# Reviewing a minibinder for the DHH1 helicase

The site on the ATP-binding domain of DHH1, an RNA helicase from Cryptococcus neoformans var. neoformans serotype D, posed a problem of mixed chemistry. Its helices placed isoleucine, leucine and valine among serine, threonine and asparagine, so a binder had to cover greasy surface without stranding polar groups away from water.

Target sequence: IPMALTGRDILARAKNGTGKTASFIIPTLNRINTSLSHIQALILVPTRELALQTSQVCKTLGAHIPNLQVMITTGGTTLRDDILRLQQPVHILVGTPGRILDLGSKGIASLNKCGVFVMDEADKLLSEDFMPVIEQTLALCPQERQVMLFSATFPWTVKEFKDQHMVQPYEI

Starting minibinder, 67 residues: SSEEDKEVPRQIELIKLVFPKFKNEEQLKDFLKTFKKLMKEVISDESFERMRDYLLEQYKEYLKKKQ

The predicted pose of the binder on its target:
């Protein structure tokens, strides 16, 4: 049984968005308990388009999970709509870093029981300007959380994040 | 292909971890139909069919251990 799927952090060199999306969604779905109403997984992506695609894959691969609730949030949706949606259960939150931090820091989205933290295209997410946004978002999650990092390249920002926040990650 | 040779074993292990989420073999079959569509550019039909047959056999073994 791969250690990566038993709660260990995952580090993956991944070309853009191909079959690698299943590689983080399948273990994420494994961690969801829909009898609990809180956000249990957070998937950060750099663009609205990728957030839409990722959310759809979560729903289609997770179709066998009754009552699975997947929410998308990006800078293109209104804050009011996000607030209304979060009055209902959300198990997986997919979105862009700025909006997710905004919701989390204002207490609108409770991330304090979110045990799964996924970054797809981390080289794009972890720019020098946006690394603090990602780190502040991670700080809203439990200290014991599974971090999954998928990136095509490993610039210094990605390497620094890995070294600071991931514990002996399983590399794929 | 070389990429396919690496990807198929990886995906088999990932799918085996979600076996407990399926109510029955039919749910796994439906999941694998969706999985095939998502992976069509990475895994050939021939390799997928072998993978599917293997996973269905493994799921039957999983169910026996649960009894």
């Amino acid at each position: 049984i791969p250690m990566a799927l038993t709660g260990r952090d995952i580090l993956a060199r991944a070309k853009n968005g191909t079959g690698k999306t299943a590689s983080f969604i399948i273990p994420t779905l494994n961690r969801i308990n829909t009898s609990l109403s809180h956000i249990q997984a957070l998937i950060l992506v750099p663009t609205r388009e990728l957030a839409l695609q990722t959310s759809q894959v979560c729903k289609t691969l997770g179709a066998h999970i009754p009552n699975l609730q997947v929410m998308i949030t990006t800078g293109g949706t209104t804050l009011r709509d996000d607030i209304l949606r979060l009055q209902q259960p959300v198990h997986i939150l997919v979105g862009t870093p700025g909006r997710i931090l905004d919701l989390g820091s204002k207490g609108i989205a409770s991330l304090n029981k979110c045990g799964v933290f996924v970054m797809d295209e981390a080289d794009k997410l972890l720019s020098e300007d946006f690394m603090p946004v990602i780190e502040q978002t991670l700080a809203l999650c439990p200290q014991e959380r599974q971090v999954m990092l998928f990136s095509a390249t490993f610039p210094w920002t990605v390497k620094e994040f890995k070294d600071q926040h991931m514990v002996q990650p399983y590399e794929i | 292909s070389s990429e396919e040779d690496k990807e198929v074993p990886r995906q088999i292990e990932l799918i085996k971890l979600v076996f407990p989420k399926f109510k029955n073999e039919e749910q796994l079959k439906d999941f694998l139909k969706t999985f095939k569509k998502l992976m069509k550019e990475v895994i050939s039909d021939e390799s997928f069919e072998r993978m599917r047959d293997y996973l269905l056999e493994q799921y039957k073994e999983y169910l026996k251990k649960k009894q």

All structures and binding effects here were computed, and none was checked by experiment. Each variant was made from, and compared with, the incumbent, the best design up to that point. Mutated residues always belong to the binder.

## 1. Thr34→Lys and Phe35→Leu

In the binder's second helix, Thr34 lay against target Thr60 and Leu61, and Phe35 against target Ile26. The variant was predicted to bind more tightly and became the incumbent. Lys34 kept only the Thr60 contact, while Leu35 met Leu61. The smaller leucine may have fitted better, though neither mutation was tested alone.

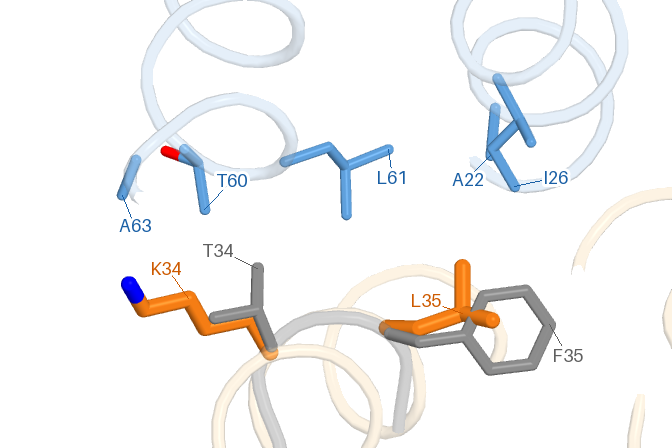
Phe35→Leu and Thr34→Lys, with old side chains in gray, new ones in orange, and target residues including Ile26, Thr60 and Leu61 in blue. These views use one predicted model apiece and draw its polar contacts as dashes; the description keeps to bonds found in a majority of the models.

## 2. Leu14→Met and Phe22→Asn

Leu14, in the first helix, touched target Pro27, and Phe22, in the following loop, touched target His64. Predicted binding was much weaker, so the incumbent stayed. No reliable pose emerged to show which mutation was responsible.

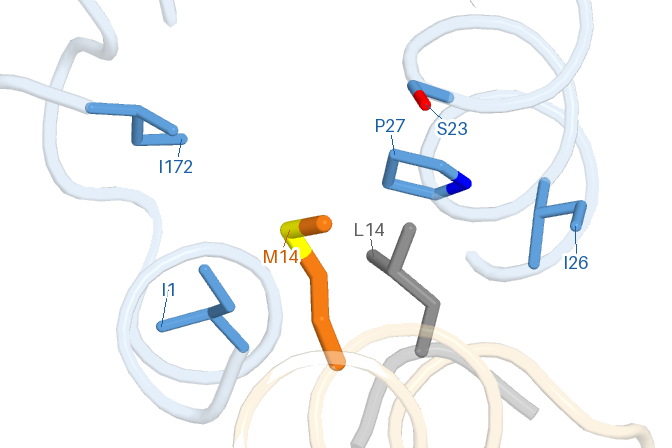
Leu14→Met, overlaid on the incumbent's pose near target Ser23, Ile26 and Pro27.

## 3. Leu14→Tyr and Lys21→Leu

Leu14 rested on target Pro27, while Lys21, farther along the first helix, contacted target Asn30 and hydrogen-bonded to the backbone of target Ile32. These mutations were expected to hurt badly and were dropped. The binder could not be placed with confidence. Tyrosine may have been too bulky, and leucine's side chain cannot donate a hydrogen bond.

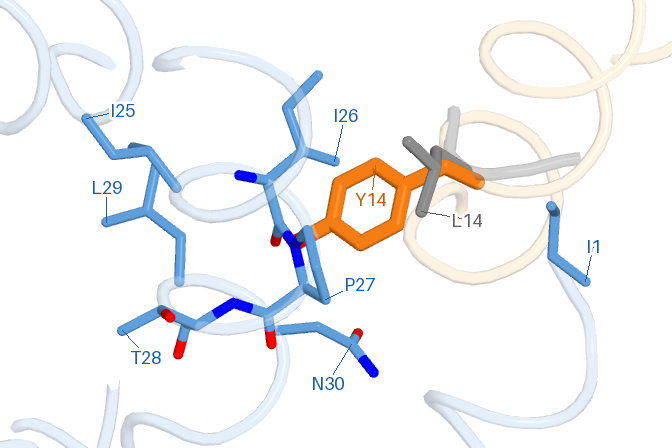
Leu14→Tyr, superimposed on the incumbent's pose beside target Ile26, Pro27 and Asn30.

## 4. Phe31→Leu, Lys34→His and Leu35→Ile

On the second helix, Phe31 spanned target Ile26, Leu61 and His64, Lys34 met target Thr60, and Leu35 met target Leu61. The variant was predicted to bind far more weakly and was discarded. Its pose was uncertain, leaving the loss of the broad aromatic ring as just one plausible cause.

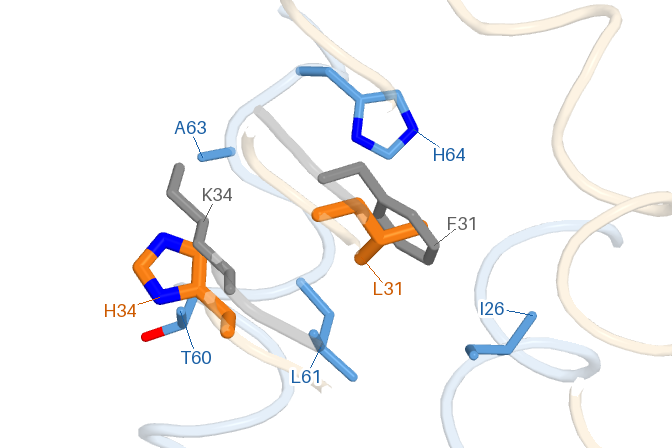
Phe31→Leu and Lys34→His with target Ile26, Thr60, Leu61 and His64.

## 5. Glu13→Val and Lys21→Leu

Glu13, in the first helix, touched target Pro2, and Lys21 engaged target Asn30 and the Ile32 backbone. The incumbent held, as modeled binding fell sharply. There was no dependable pose. The Lys21 mutation, shared with variant 3, was a suspect, but it had company both times.

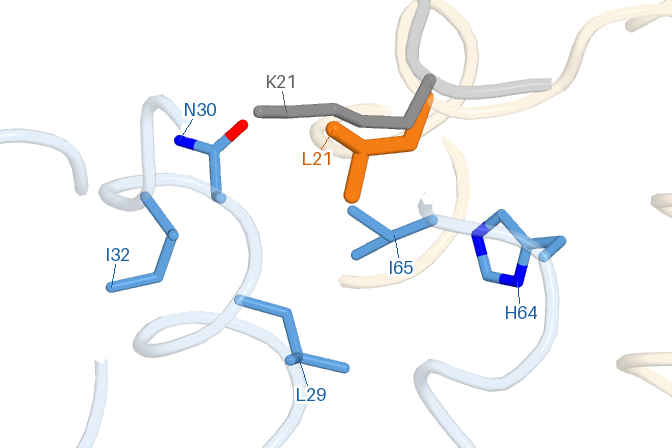
Lys21→Leu near target Leu29, Asn30 and Ile32.

## 6. Glu7→Leu and Leu14→Val

Early in the first helix, Glu7 hydrogen-bonded to target Ser23, while Leu14 contacted target Pro27. The pair was expected to hurt greatly and was rejected. Leu7 found no steady partner, Val14 met target Ile1, Pro2 and Ile26, and binder Met39 lost target Gly19. That distant loss suggested that the binder had shifted as a whole.

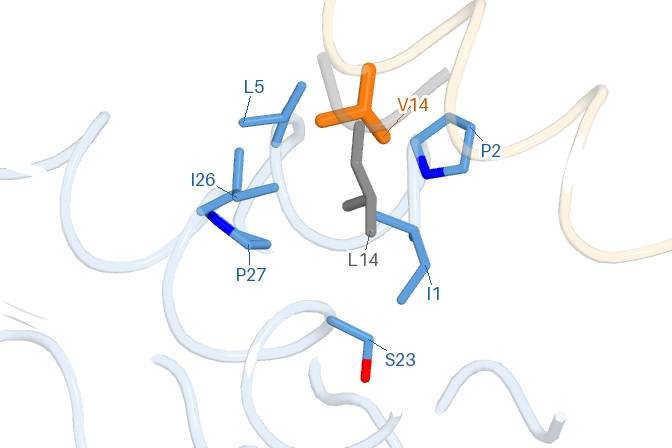
Leu14→Val among target Ile1, Pro2, Ile26 and Pro27.

## 7. Pro9→Ala and Gln11→Phe

Within the first helix, Pro9 had no steady target contact, and Gln11 only grazed target Ser23 and Ile26. This variant was predicted to bind more tightly, and both mutations were carried forward. Phe11 settled against target Ala22, Ser23 and Ile26, and the backbone of binder Leu38 gained a hydrogen bond to target Thr18. The ring probably filled underused space. Ala9 made no lasting contact, but removing proline may have steadied the helix.

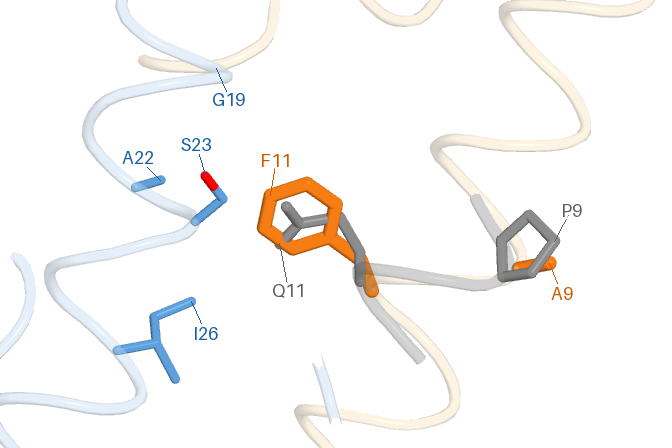
Gln11→Phe and Pro9→Ala, shown with target Ala22, Ser23 and Ile26.

## 8. Glu13→Ile and Lys34→Arg

Glu13 lay against target Pro2, and Lys34 against target Thr60. Predicted binding was essentially unchanged, and the incumbent remained. Ile13 brushed target Ile1, Leu5 and Tyr170. Arg34 contacted target Thr60 and Ala63 and hydrogen-bonded to the Thr60 backbone and target His64. Those bonds may only have repaid the cost of displacing water, or the mutations may have offset each other.

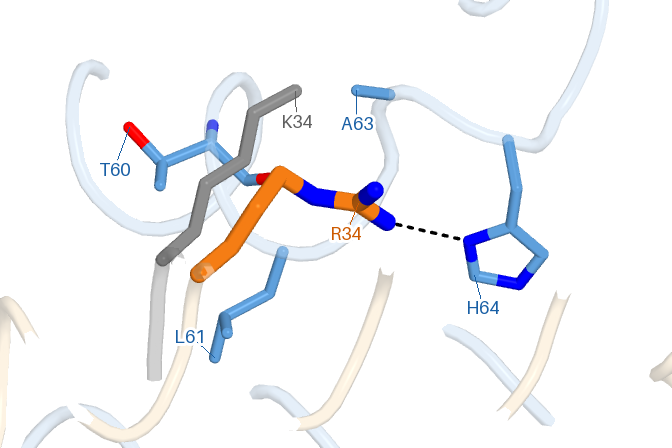
Lys34→Arg beside target Thr60, Ala63 and His64.

## 9. Phe11→Leu and Gln27→Asn

Phe11 covered target Ala22, Ser23 and Ile26, while Gln27, in the second helix, touched target His64. Much weaker binding was predicted, and neither mutation was kept. Leu11 scarcely reached Ile26, and Asn27 only skimmed His64. Both replacements seemed too small to maintain close contact.

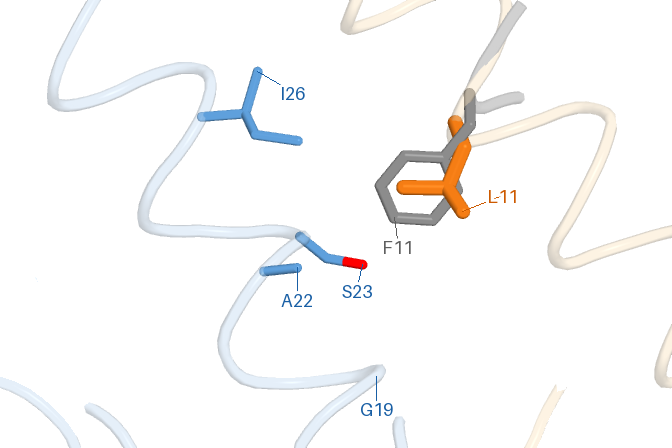
Phe11→Leu facing target Ala22, Ser23 and Ile26.

## 10. Phe31→Tyr and Leu35→Ala

Phe31 sat against target Ile26, Leu61 and His64, with Leu35 also on Leu61. The changes were expected to hurt severely and were set aside. No trustworthy pose was found. Burying a hydroxyl or leaving a cavity at position 35 could each have disrupted this largely hydrophobic cluster.

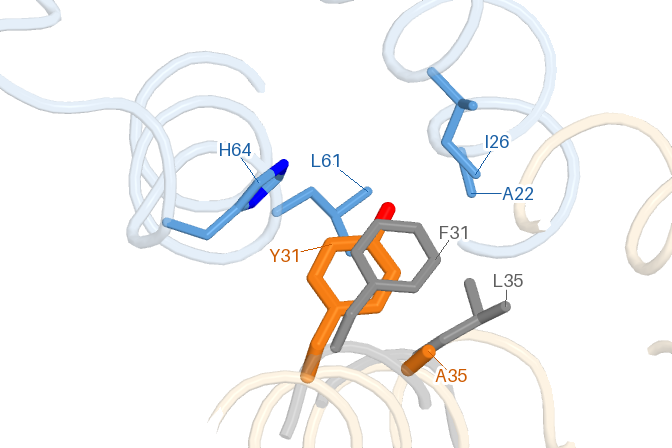
Phe31→Tyr and Leu35→Ala with target Ile26, Leu61 and His64.

## 11. Glu13→Val, Phe22→Tyr and Lys34→Glu

The original residues touched target Pro2, His64 and Thr60, respectively. The variant was predicted to bind far more weakly and went no further. Val13 moved to target Tyr170, Tyr22 retained His64, and Glu34 nearly lost Thr60. Charge reversal at position 34 may have contributed, since lysine and arginine both appeared acceptable there.

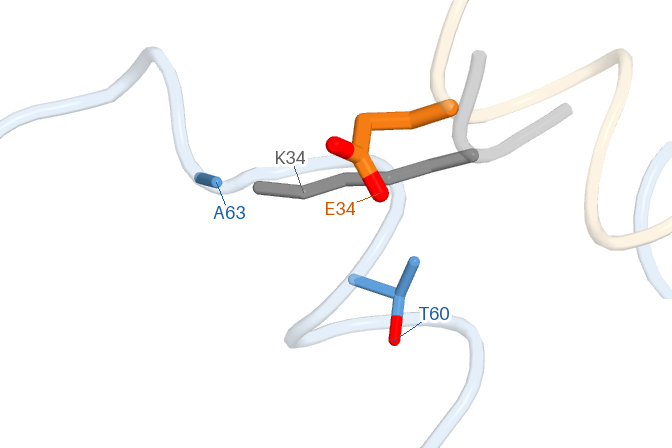
Lys34→Glu near target Thr60 and Ala63.

## 12. Lys21→Thr and Phe31→Asn

In this incumbent, Lys21 leaned on target Asn30 and hydrogen-bonded to its backbone, while Phe31 bridged target Ile26, Leu61 and His64. A steep drop in predicted binding ruled the variant out. Its placement was unresolved, but threonine lacks lysine's reach and asparagine lacks a hydrophobic face, so either could have mattered.

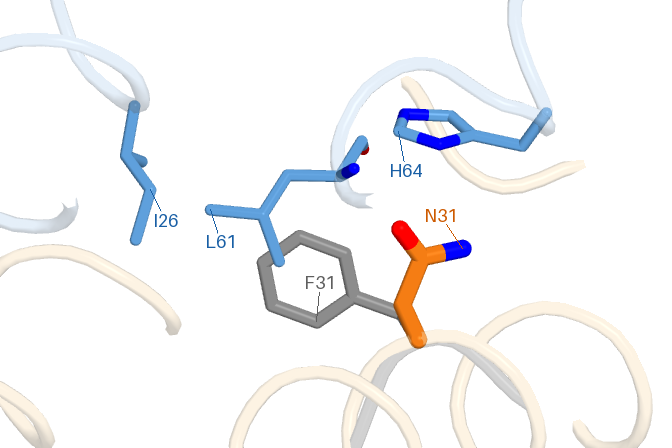
Phe31→Asn, overlaid on the incumbent's pose with target Ile26, Leu61 and His64.

## 13. Lys21→Tyr and Phe22→Leu

Lys21 bonded to the backbone of target Asn30, and Phe22 rested on target His64. Together the mutations were expected to hurt substantially, and the incumbent stood. Tyr21 still hydrogen-bonded to Asn30, and Leu22 still met His64. However, binder Phe11 lost target Ile26, and binder Leu14 and Val18 lost target Leu5, suggesting a poorer seat for the first helix.

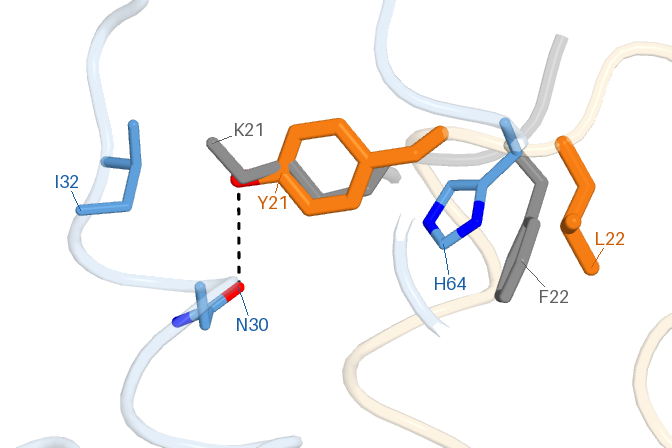
Lys21→Tyr and Phe22→Leu beside target Asn30, Ile32 and His64.

## 14. Arg10→Leu and Leu14→Gln

On the first helix, Arg10 touched target Ile1, and Leu14 by now contacted target Ile1, Leu5, Ile26 and Pro27. The variant was predicted to bind more weakly and was not adopted. Leu10 reached target Ile172, while Gln14 retained Leu5, Ile26 and Pro27. A polar amide among those nonpolar neighbors probably carried a penalty.

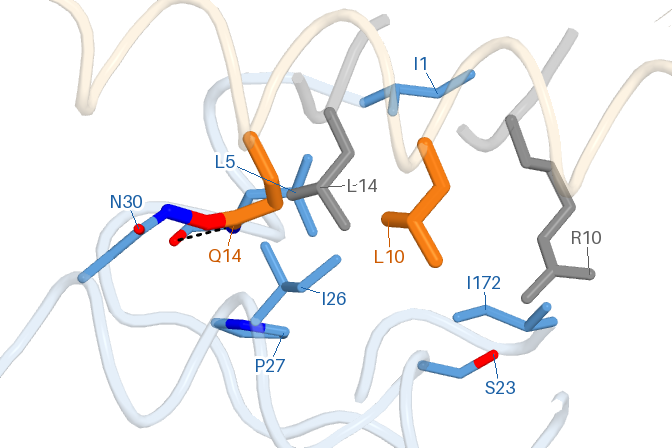
Leu14→Gln and Arg10→Leu with target Leu5, Ile26, Pro27 and Ile172.

## 15. Phe11→Tyr, Leu35→Glu and Leu38→Phe

Phe11 covered target Ala22, Ser23 and Ile26, and Leu35 touched target Leu61. Leu38, also in the second helix, met target Val57 and Leu61 and bonded through its backbone to target Thr18. Computed binding was far weaker, leaving the incumbent in place. Without a credible pose, a buried charge and crowding by larger side chains remained conjectures.

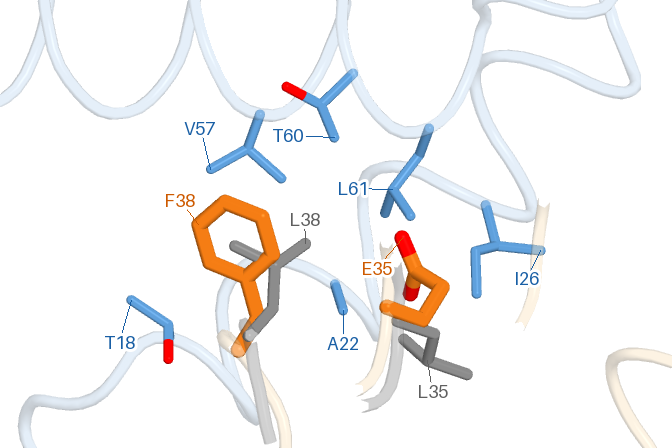
Leu38→Phe and Leu35→Glu, superimposed on the incumbent's pose near target Thr18, Val57 and Leu61.

## 16. Arg10→Leu and Met39→Leu

Arg10 contacted target Ile1, and Met39, in the second helix, lay over target Gly19. This combination was expected to help and became the incumbent. Leu10 met target Ile172, Leu39 kept Gly19, and binder Lys21 regained its bond to the target's Ile32 backbone. Pairing leucine with isoleucine was a plausible benefit, although Leu39 may have contributed. Because variant 14 also carried Leu10, this result pointed to Gln14 as the likelier liability there.

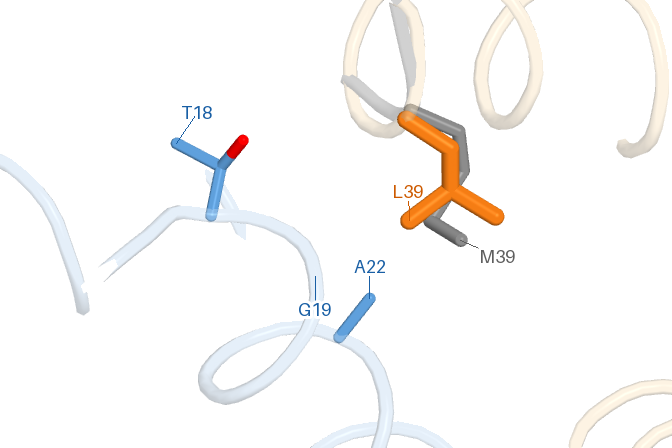
Met39→Leu next to target Thr18, Gly19 and Ala22.

## 17. Glu7→Ala, Pro20→His and Lys65→Ala

Glu7 and Pro20 in the first helix and Lys65 in the third had no steady target contacts in the incumbent. The variant was predicted to bind more tightly, and all three mutations were retained. His20 hydrogen-bonded to target Asn30, binder Leu38 came to rest on target Thr18, and neither alanine gained a partner. The new bond or the removal of a helical proline could explain the gain, but the alanines could not be excluded.

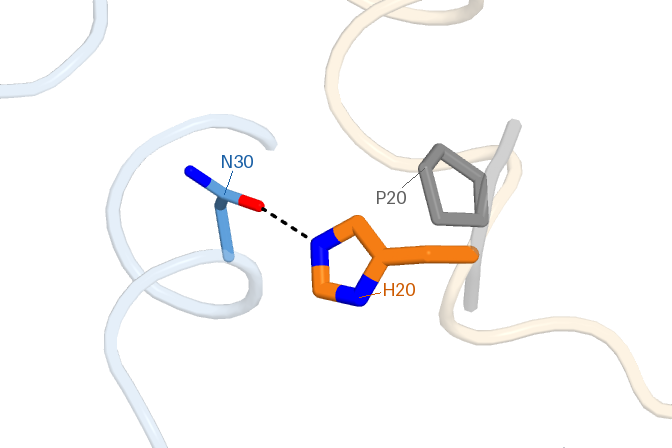
Pro20→His alongside target Asn30.

## The resulting design and the target's preferences

Variant 17 was the best overall and was predicted to bind far more tightly than the start. It combined the mutations of variants 1, 7, 16 and 17.

Final sequence: SSEEDKAVALFIELIKLVFHKFKNEEQLKDFLKKLKKLLKEVISDESFERMRDYLLEQYKEYLKAKQ

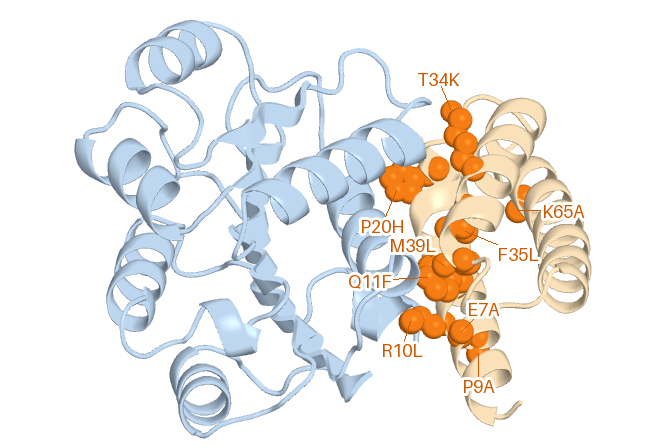
The whole final complex, with the target in pale blue, the binder in pale orange, and side chains that differ from the start as orange spheres.

The predictions favored a hydrophobic face spread across two binder helices. On the first, Leu10 met target Ile172, Phe11 covered target Ala22, Ser23 and Ile26, and Leu14 and Val18 also gathered around Ile26. On the second, Phe31, Leu35 and Leu38 converged on target Leu61, with Leu39 over target Gly19.

Around that core, the models preferred phenylalanine at binder position 22 against target His64, and lysine or arginine at 34 beside target Thr60. They also favored hydrogen-bonding side chains at 20 and 21, with histidine reaching target Asn30 and lysine the target's Ile32 backbone.

The predictions argued against polar side chains at binder positions 14 and 35, a negative charge at 34, and perhaps prolines within the first helix. Every variant that replaced binder Phe11, Leu14, Lys21, Phe22 or Phe31 was predicted to bind more weakly, even with conservative substitutions. Since mutations always came in groups, each of these preferences remained an inference.